# Nanobody changes against a DUF4115 domain-containing protein

The target is a DUF4115 domain-containing protein from Geomicrobium sp. JCM 19039.

Target sequence: MAIRSSTNEDNEETSSASLEFVEVTDNNQSIFTVTGDTIEIDLEFDGESYIDFRTERFGDPIEAGGVLSSDESFEFDEDAITINVGNIFGVDITVNGEELEYPVDVHHHYITIERE

Starting nanobody, numbered sequentially: EVQLVESGGGLVQPGGSLRLSCAASGRISSIDMMGWYRQAPGKGRELVAGIDDSGDDTGYADSVKGRFTISRDNAKNTLYLQMNSLRPEDTAVYYCAFEVFDDSTSYGAPYDYWGQGTLVTVSS

A model of the two together, with the target as the first chain:
Amino acid sequence: MAIRSSTNEDNEETSSASLEFVEVTDNNQSIFTVTGDTIEIDLEFDGESYIDFRTERFGDPIEAGGVLSSDESFEFDEDAITINVGNIFGVDITVNGEELEYPVDVHHHYITIERE
Amino acid sequence: EVQLVESGGGLVQPGGSLRLSCAASGRISSIDMMGWYRQAPGKGRELVAGIDDSGDDTGYADSVKGRFTISRDNAKNTLYLQMNSLRPEDTAVYYCAFEVFDDSTSYGAPYDYWGQGTLVTVSS
């Protein structure tokens, strides 16, 4: 099963998962770290946004690559993933069960999740 | 509208060096990323190197790491690719590309400007 909804609040968050903001770069990118075996991204839309996922900012997208408007989940085995978000106001992001708070107030933003 | 023109290609022996340039003209309001791509005969286009607008963050294809260096001159709006230790496998048409996000839509999507390409031939 490659894609999965977020689970109930009870047991799965008790061990060591935590999402931590690191910095906003001067290049329109926010960096977060997260604990866990994989990087699970849940997208919850109240609008629409272009979305793609990349292992390197300068590489081709490895997943998605279009305008999305329906809730969807992705799971990545990579040590880091970069989410290219065309409209941060149209989508909420949850990483390994923890809600991501955007540290910026601009439409287009890159979000990099690095697994500890 | 942005126009990109590559230069610096040519014929070079294995082990040699070339420096490619990409001059941008026209109105450039918000560049997100710039890069060099190449396409060998009968193959798909592949990323060679990328650089962000600040010039501080760079990325390279594994096949060129340690041999190629991407850089830019912000004052001249010019992108460069220094290619050292060239191999026959580097023979290709090299393209520069600038990626810009179109903020005229609610969802924001990328679009690219491409140059016409410059041929690099590595042959003895």

Every structure and effect here is computed, and none has been confirmed by experiment.

## The CDR3 loop

Binder S106 hydrogen-bonds to target E48 and makes a backbone hydrogen bond with target N87. What does S106L do?

Prediction: Predicted affinity decreases, and the binder cannot be placed reliably. Leucine lacks the hydroxyl that probably engages the target's glutamate.

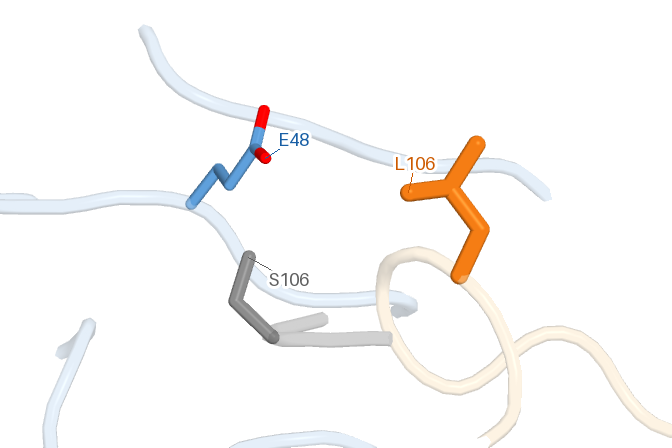
S106L overlaid on the earlier pose near target E48, with the old side chain gray, the new one orange and target residues blue. In every panel, a dashed line is a polar contact in that particular model; the text goes by what most predictions agree on, which may be fewer bonds.

Binder G108 grazes target Y50 and G86. How does G108V fare?

Prediction: The calculation disfavors it and finds no dependable binding mode. A branched side chain may crowd the target or restrict the loop's backbone.

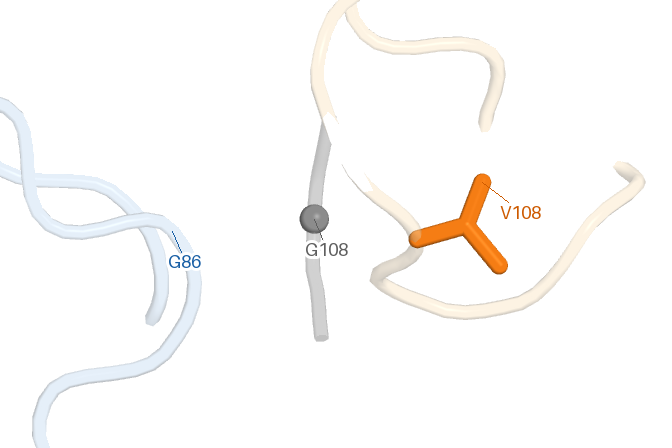
G108V beside target G86.

Binder P110 rests against target Y50. What follows from P110G?

Prediction: The change is predicted to destabilize the complex, whose geometry becomes uncertain. Glycine likely sacrifices both proline's rigidity and its fit against the aromatic ring.

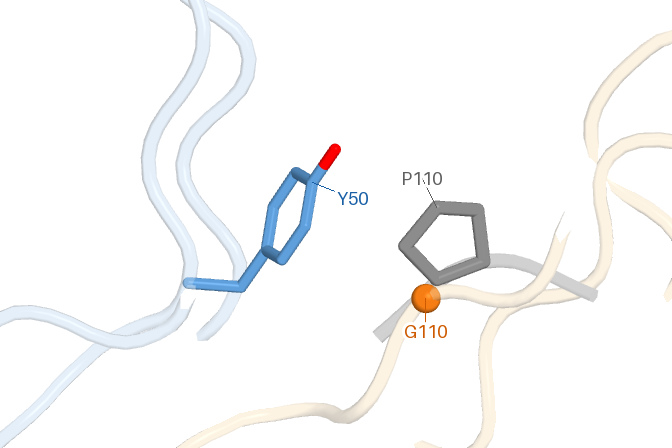
P110G beside target Y50.

What if G108T puts a polar residue where the binder's glycine skims target Y50 and G86?

Prediction: The predicted effect is negative, with no clear placement. Threonine and valine share a branched shape, so bulk or backbone restriction seems more important than polarity.

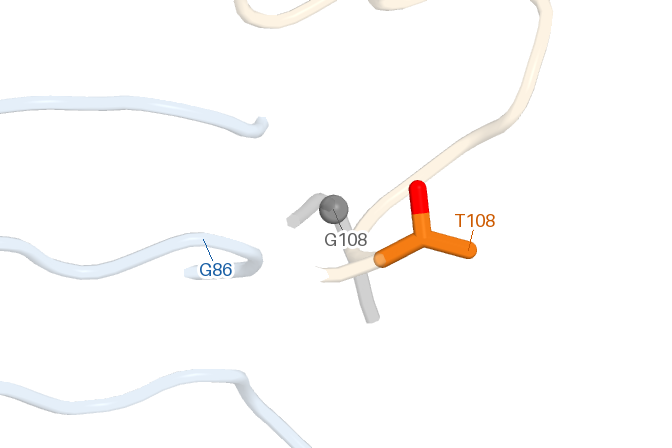
G108T beside target G86.

Binder F101 lies against target N84 and H108. How does F101M compare?

Prediction: Predicted affinity is about the same, and the change is not kept. Methionine retains only the H108 contact, suggesting that an aromatic ring is dispensable here.

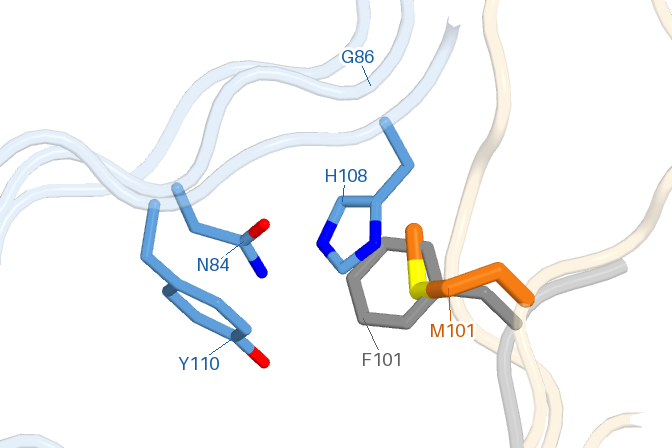
F101M among target N84, G86, H108 and Y110.

## Contacts across the CDRs

In the binder's CDR2, D52 brushes target N27 and F58. What does D52N do?

Prediction: The predicted effect is neutral, so the starting design remains the running best. Asparagine hydrogen-bonds to target N27, while binder E99 loses its salt bridge with target R54.

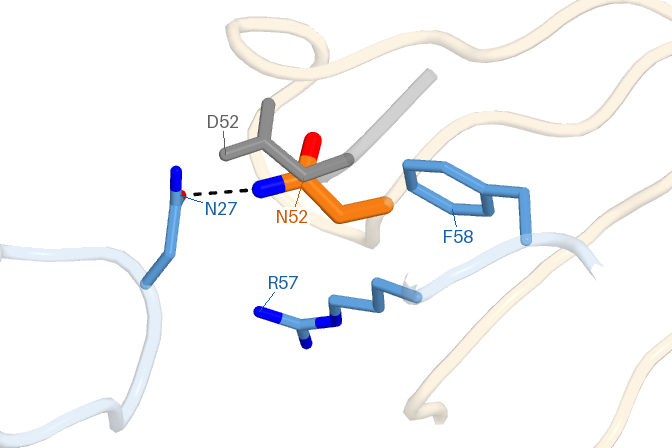
D52N near target N27, R57 and F58.

What happens when F101E replaces the binder ring touching target N84 and H108 with an acid?

Prediction: It is predicted to diminish binding, and no trustworthy pose emerges. Since methionine is tolerated, the likely problem is burying a charge.

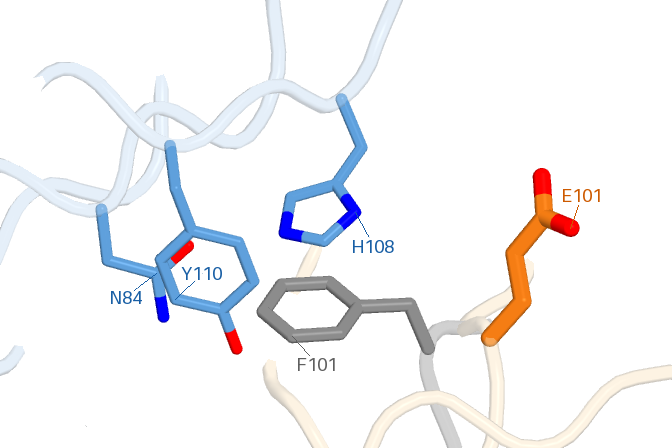
F101E overlaid on the earlier pose near target N84, H108 and Y110.

In CDR1, binder D32 forms a salt bridge with target R57 and both touches and hydrogen-bonds to target Y110. Binder G50 grazes target F58, and binder G108 grazes target Y50 and G86. How does D32G/G50P/G108R fare?

Prediction: The variant is disfavored by the calculation and has no reliable placement. Losing the acid or replacing either glycine could be responsible, but their effects cannot be separated.

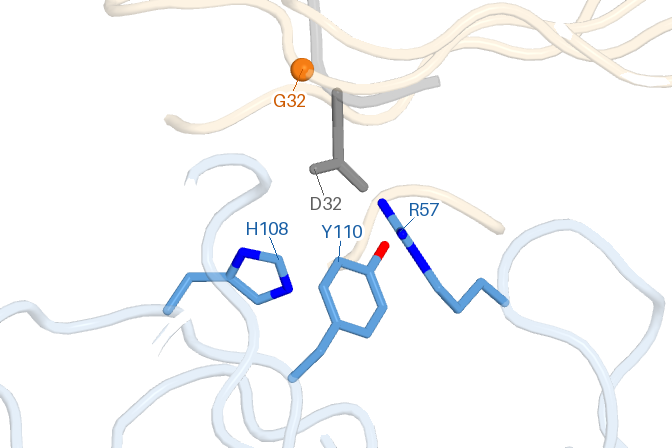
D32G near target R57, H108 and Y110.

In CDR3, binder E99 forms a salt bridge with target R54. What does E99V do?

Prediction: Predicted affinity increases, and this variant becomes the running best. Valine makes no lasting target contact, so contacts do not explain the gain. Perhaps the salt bridge did not repay the cost of stripping water from glutamate.

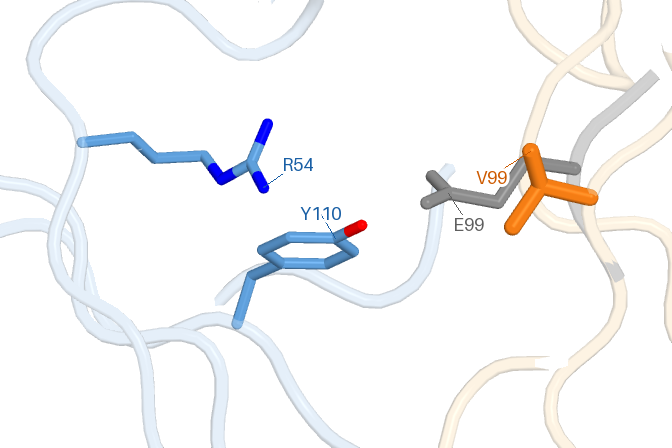
E99V near target R54 and Y110.

With E99V carried forward, what does G50S do where the binder's CDR2 lightly meets target F58?

Prediction: It is predicted to destabilize the complex severely, leaving the pose unresolved. Even a small side chain may intrude on the space this target ring occupies.

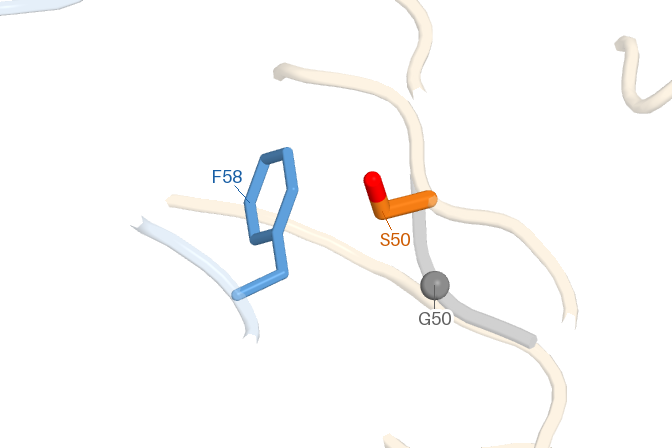
G50S beside target F58.

Binder D32 now holds target R57 through a salt bridge and a backbone hydrogen bond, touches target H108 and Y110, and hydrogen-bonds to the latter. What follows from D32R?

Prediction: Predicted affinity decreases sharply, with no convincing pose. Reversing the charge probably turns attraction to R57 into repulsion, while also adding bulk.

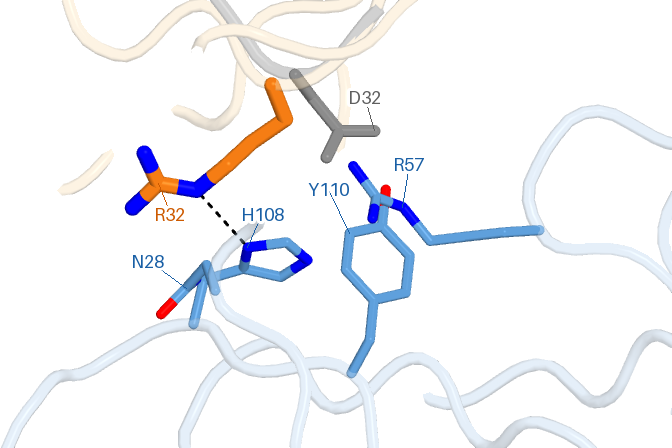
D32R among target N28, R57, H108 and Y110.

Binder D56, in CDR2, has no consistent partner on the target. How does D56I fare?

Prediction: It is predicted to boost binding and joins the running best. Isoleucine leans on target D26, and binder D57 gains a salt bridge with target R57. Added packing and relief of repulsion between aspartates may both contribute.

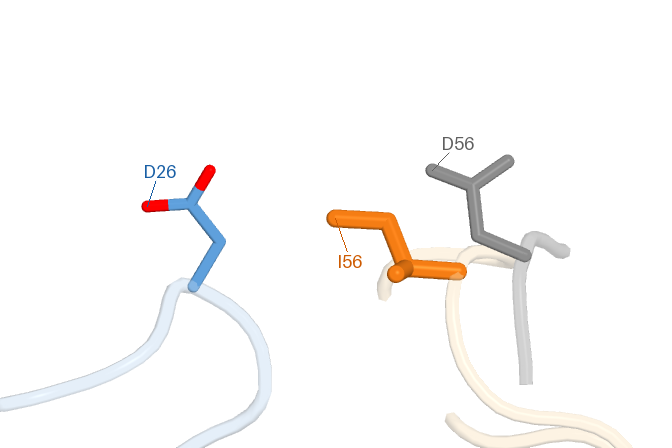
D56I beside target D26.

## Around target Y50 and H108

Binder F101 now contacts target Y50, N84 and H108. What does F101I do?

Prediction: Predicted affinity holds roughly steady, and the change is set aside. Isoleucine touches only H108, which binder D32 no longer contacts. Binder S106 trades its bond to target E48 for a backbone hydrogen bond with target H107. Again, a nonaromatic hydrophobic residue seems sufficient.

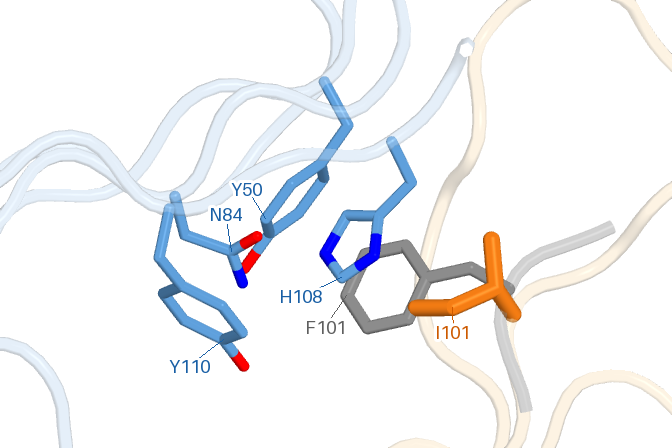
F101I among target Y50, N84, H108 and Y110.

Binder S30 in CDR1 and D112 in CDR3 lack regular target contacts, while binder F101 meets target Y50, N84 and H108. What about S30N/F101I/D112T?

Prediction: The combination is favored by the calculation and becomes the running best. Binder I101 touches target H108, while N30 and T112 find no stable partners. Binder D32 loses its packing with target H108, binder D57 its salt bridge with target R57, and binder S106 its bond to target E48. These contacts do not explain the gain. F101I alone is neutral, and neither other change is isolated.

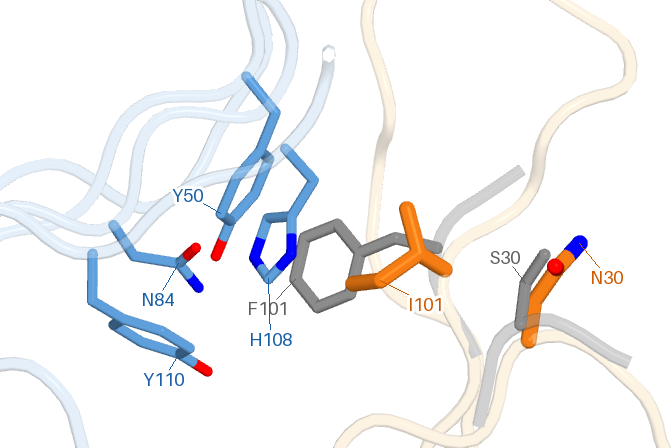
F101I and S30N, with target Y50, N84, H108 and Y110.

Binder P110 still sits against target Y50. How does P110L compare?

Prediction: The predicted effect is strongly negative. Leucine still reaches target Y50, but binder A109 loses that contact and binder I56 leaves target D26. Proline probably sets a loop shape that hydrophobicity alone cannot maintain.

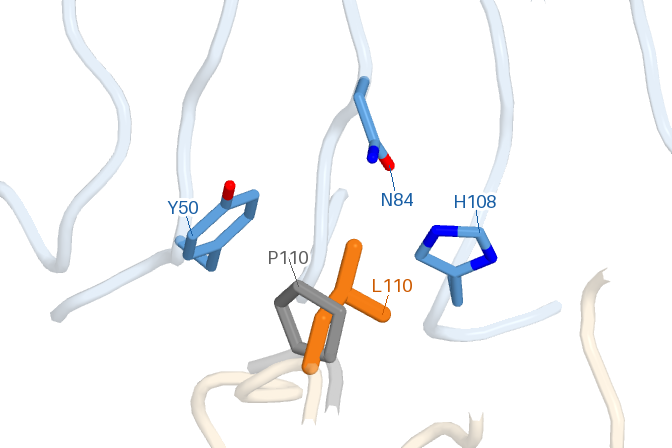
P110L near target Y50, N84 and H108.

Binder I56 touches target D26, binder S106 makes backbone hydrogen bonds with target N87 and H107, and binder P110 meets target Y50. What does I56N/S106Q/P110M do?

Prediction: It is predicted to diminish binding greatly. Binder N56 has no steady partner, Q106 keeps only the N87 bond, and M110 touches target Y50 and H108. Binder M33 gains contact with target R57, but binder A109 again leaves target Y50. Losing proline is a plausible cause, though any of the three changes may contribute.

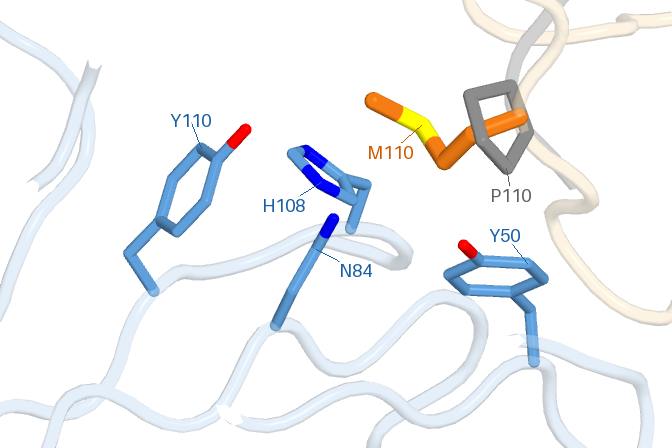
P110M among target Y50, N84, H108 and Y110.

## CDR2 beside target N27 and F58

Binder S54 makes glancing contact with target D26 and N27. What follows from S54T?

Prediction: The calculation shows no clear preference, and the running best stands. Threonine settles against target N27, and binder D52 gains a hydrogen bond to it, apparently with little net benefit.

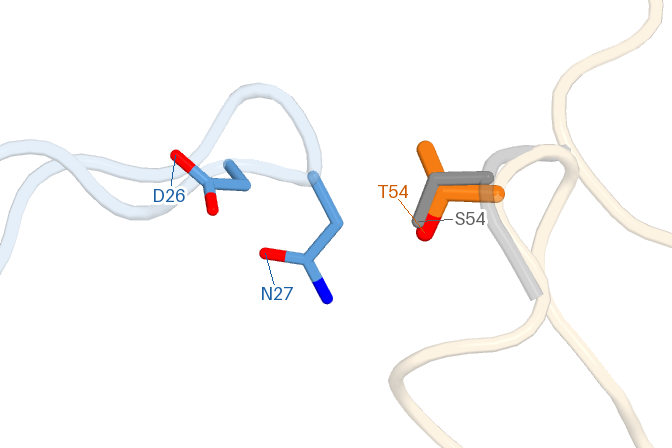
S54T near target D26 and N27.

Binder G50 only just reaches target F58. How does G50N fare?

Prediction: Predicted affinity decreases. Asparagine contacts F58 and hydrogen-bonds to its backbone, but binder framework residue L47 loses F58 and binder I56 loses target D26. As with serine, an added side chain may disturb how the ring sits.

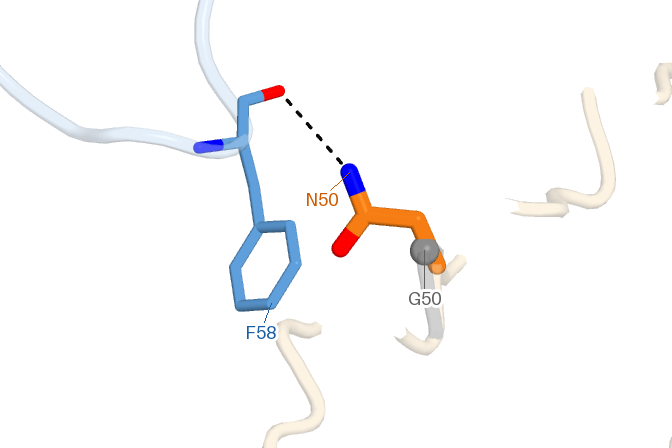
G50N beside target F58.

## What the target wants

The overall best design carries S30N/D56I/E99V/F101I/D112T. Its interface is confidently modelled, and its predicted binding is far better than the starting design's.

Final sequence: EVQLVESGGGLVQPGGSLRLSCAASGRISNIDMMGWYRQAPGKGRELVAGIDDSGIDTGYADSVKGRFTISRDNAKNTLYLQMNSLRPEDTAVYYCAFVVIDDSTSYGAPYTYWGQGTLVTVSS

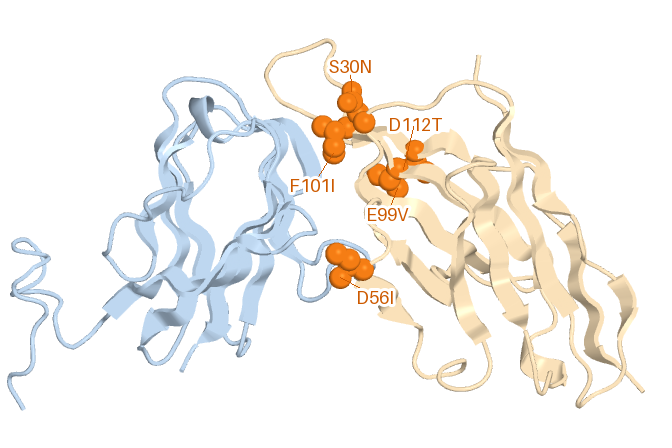
The final complex, with the target pale blue, the binder pale orange and changed side chains as orange spheres.

The predictions favor a CDR3 shaped around target Y50, with binder A109 and P110 against it and glycine at binder position 108. Binder S106 makes backbone hydrogen bonds with target N87 and H107. Binder Y107, never varied, pairs its backbone with that of target Y50 and contacts target E48, S49 and V67. At binder position 101, phenylalanine, methionine and isoleucine suit target H108 about equally.

They also favor an acid at binder position 32, facing target R57 and Y110. Binder M33, L47, D52 and D57 surround target F58, with binder G50 apparently leaving it room. Isoleucine at binder position 56 and valine at 99 are preferred to the original acids.

The predictions argue against replacing binder G50, G108 or P110, and against arginine at 32, glutamate at 101 or leucine at 106. An added hydrogen bond or salt bridge does not by itself ensure higher predicted affinity.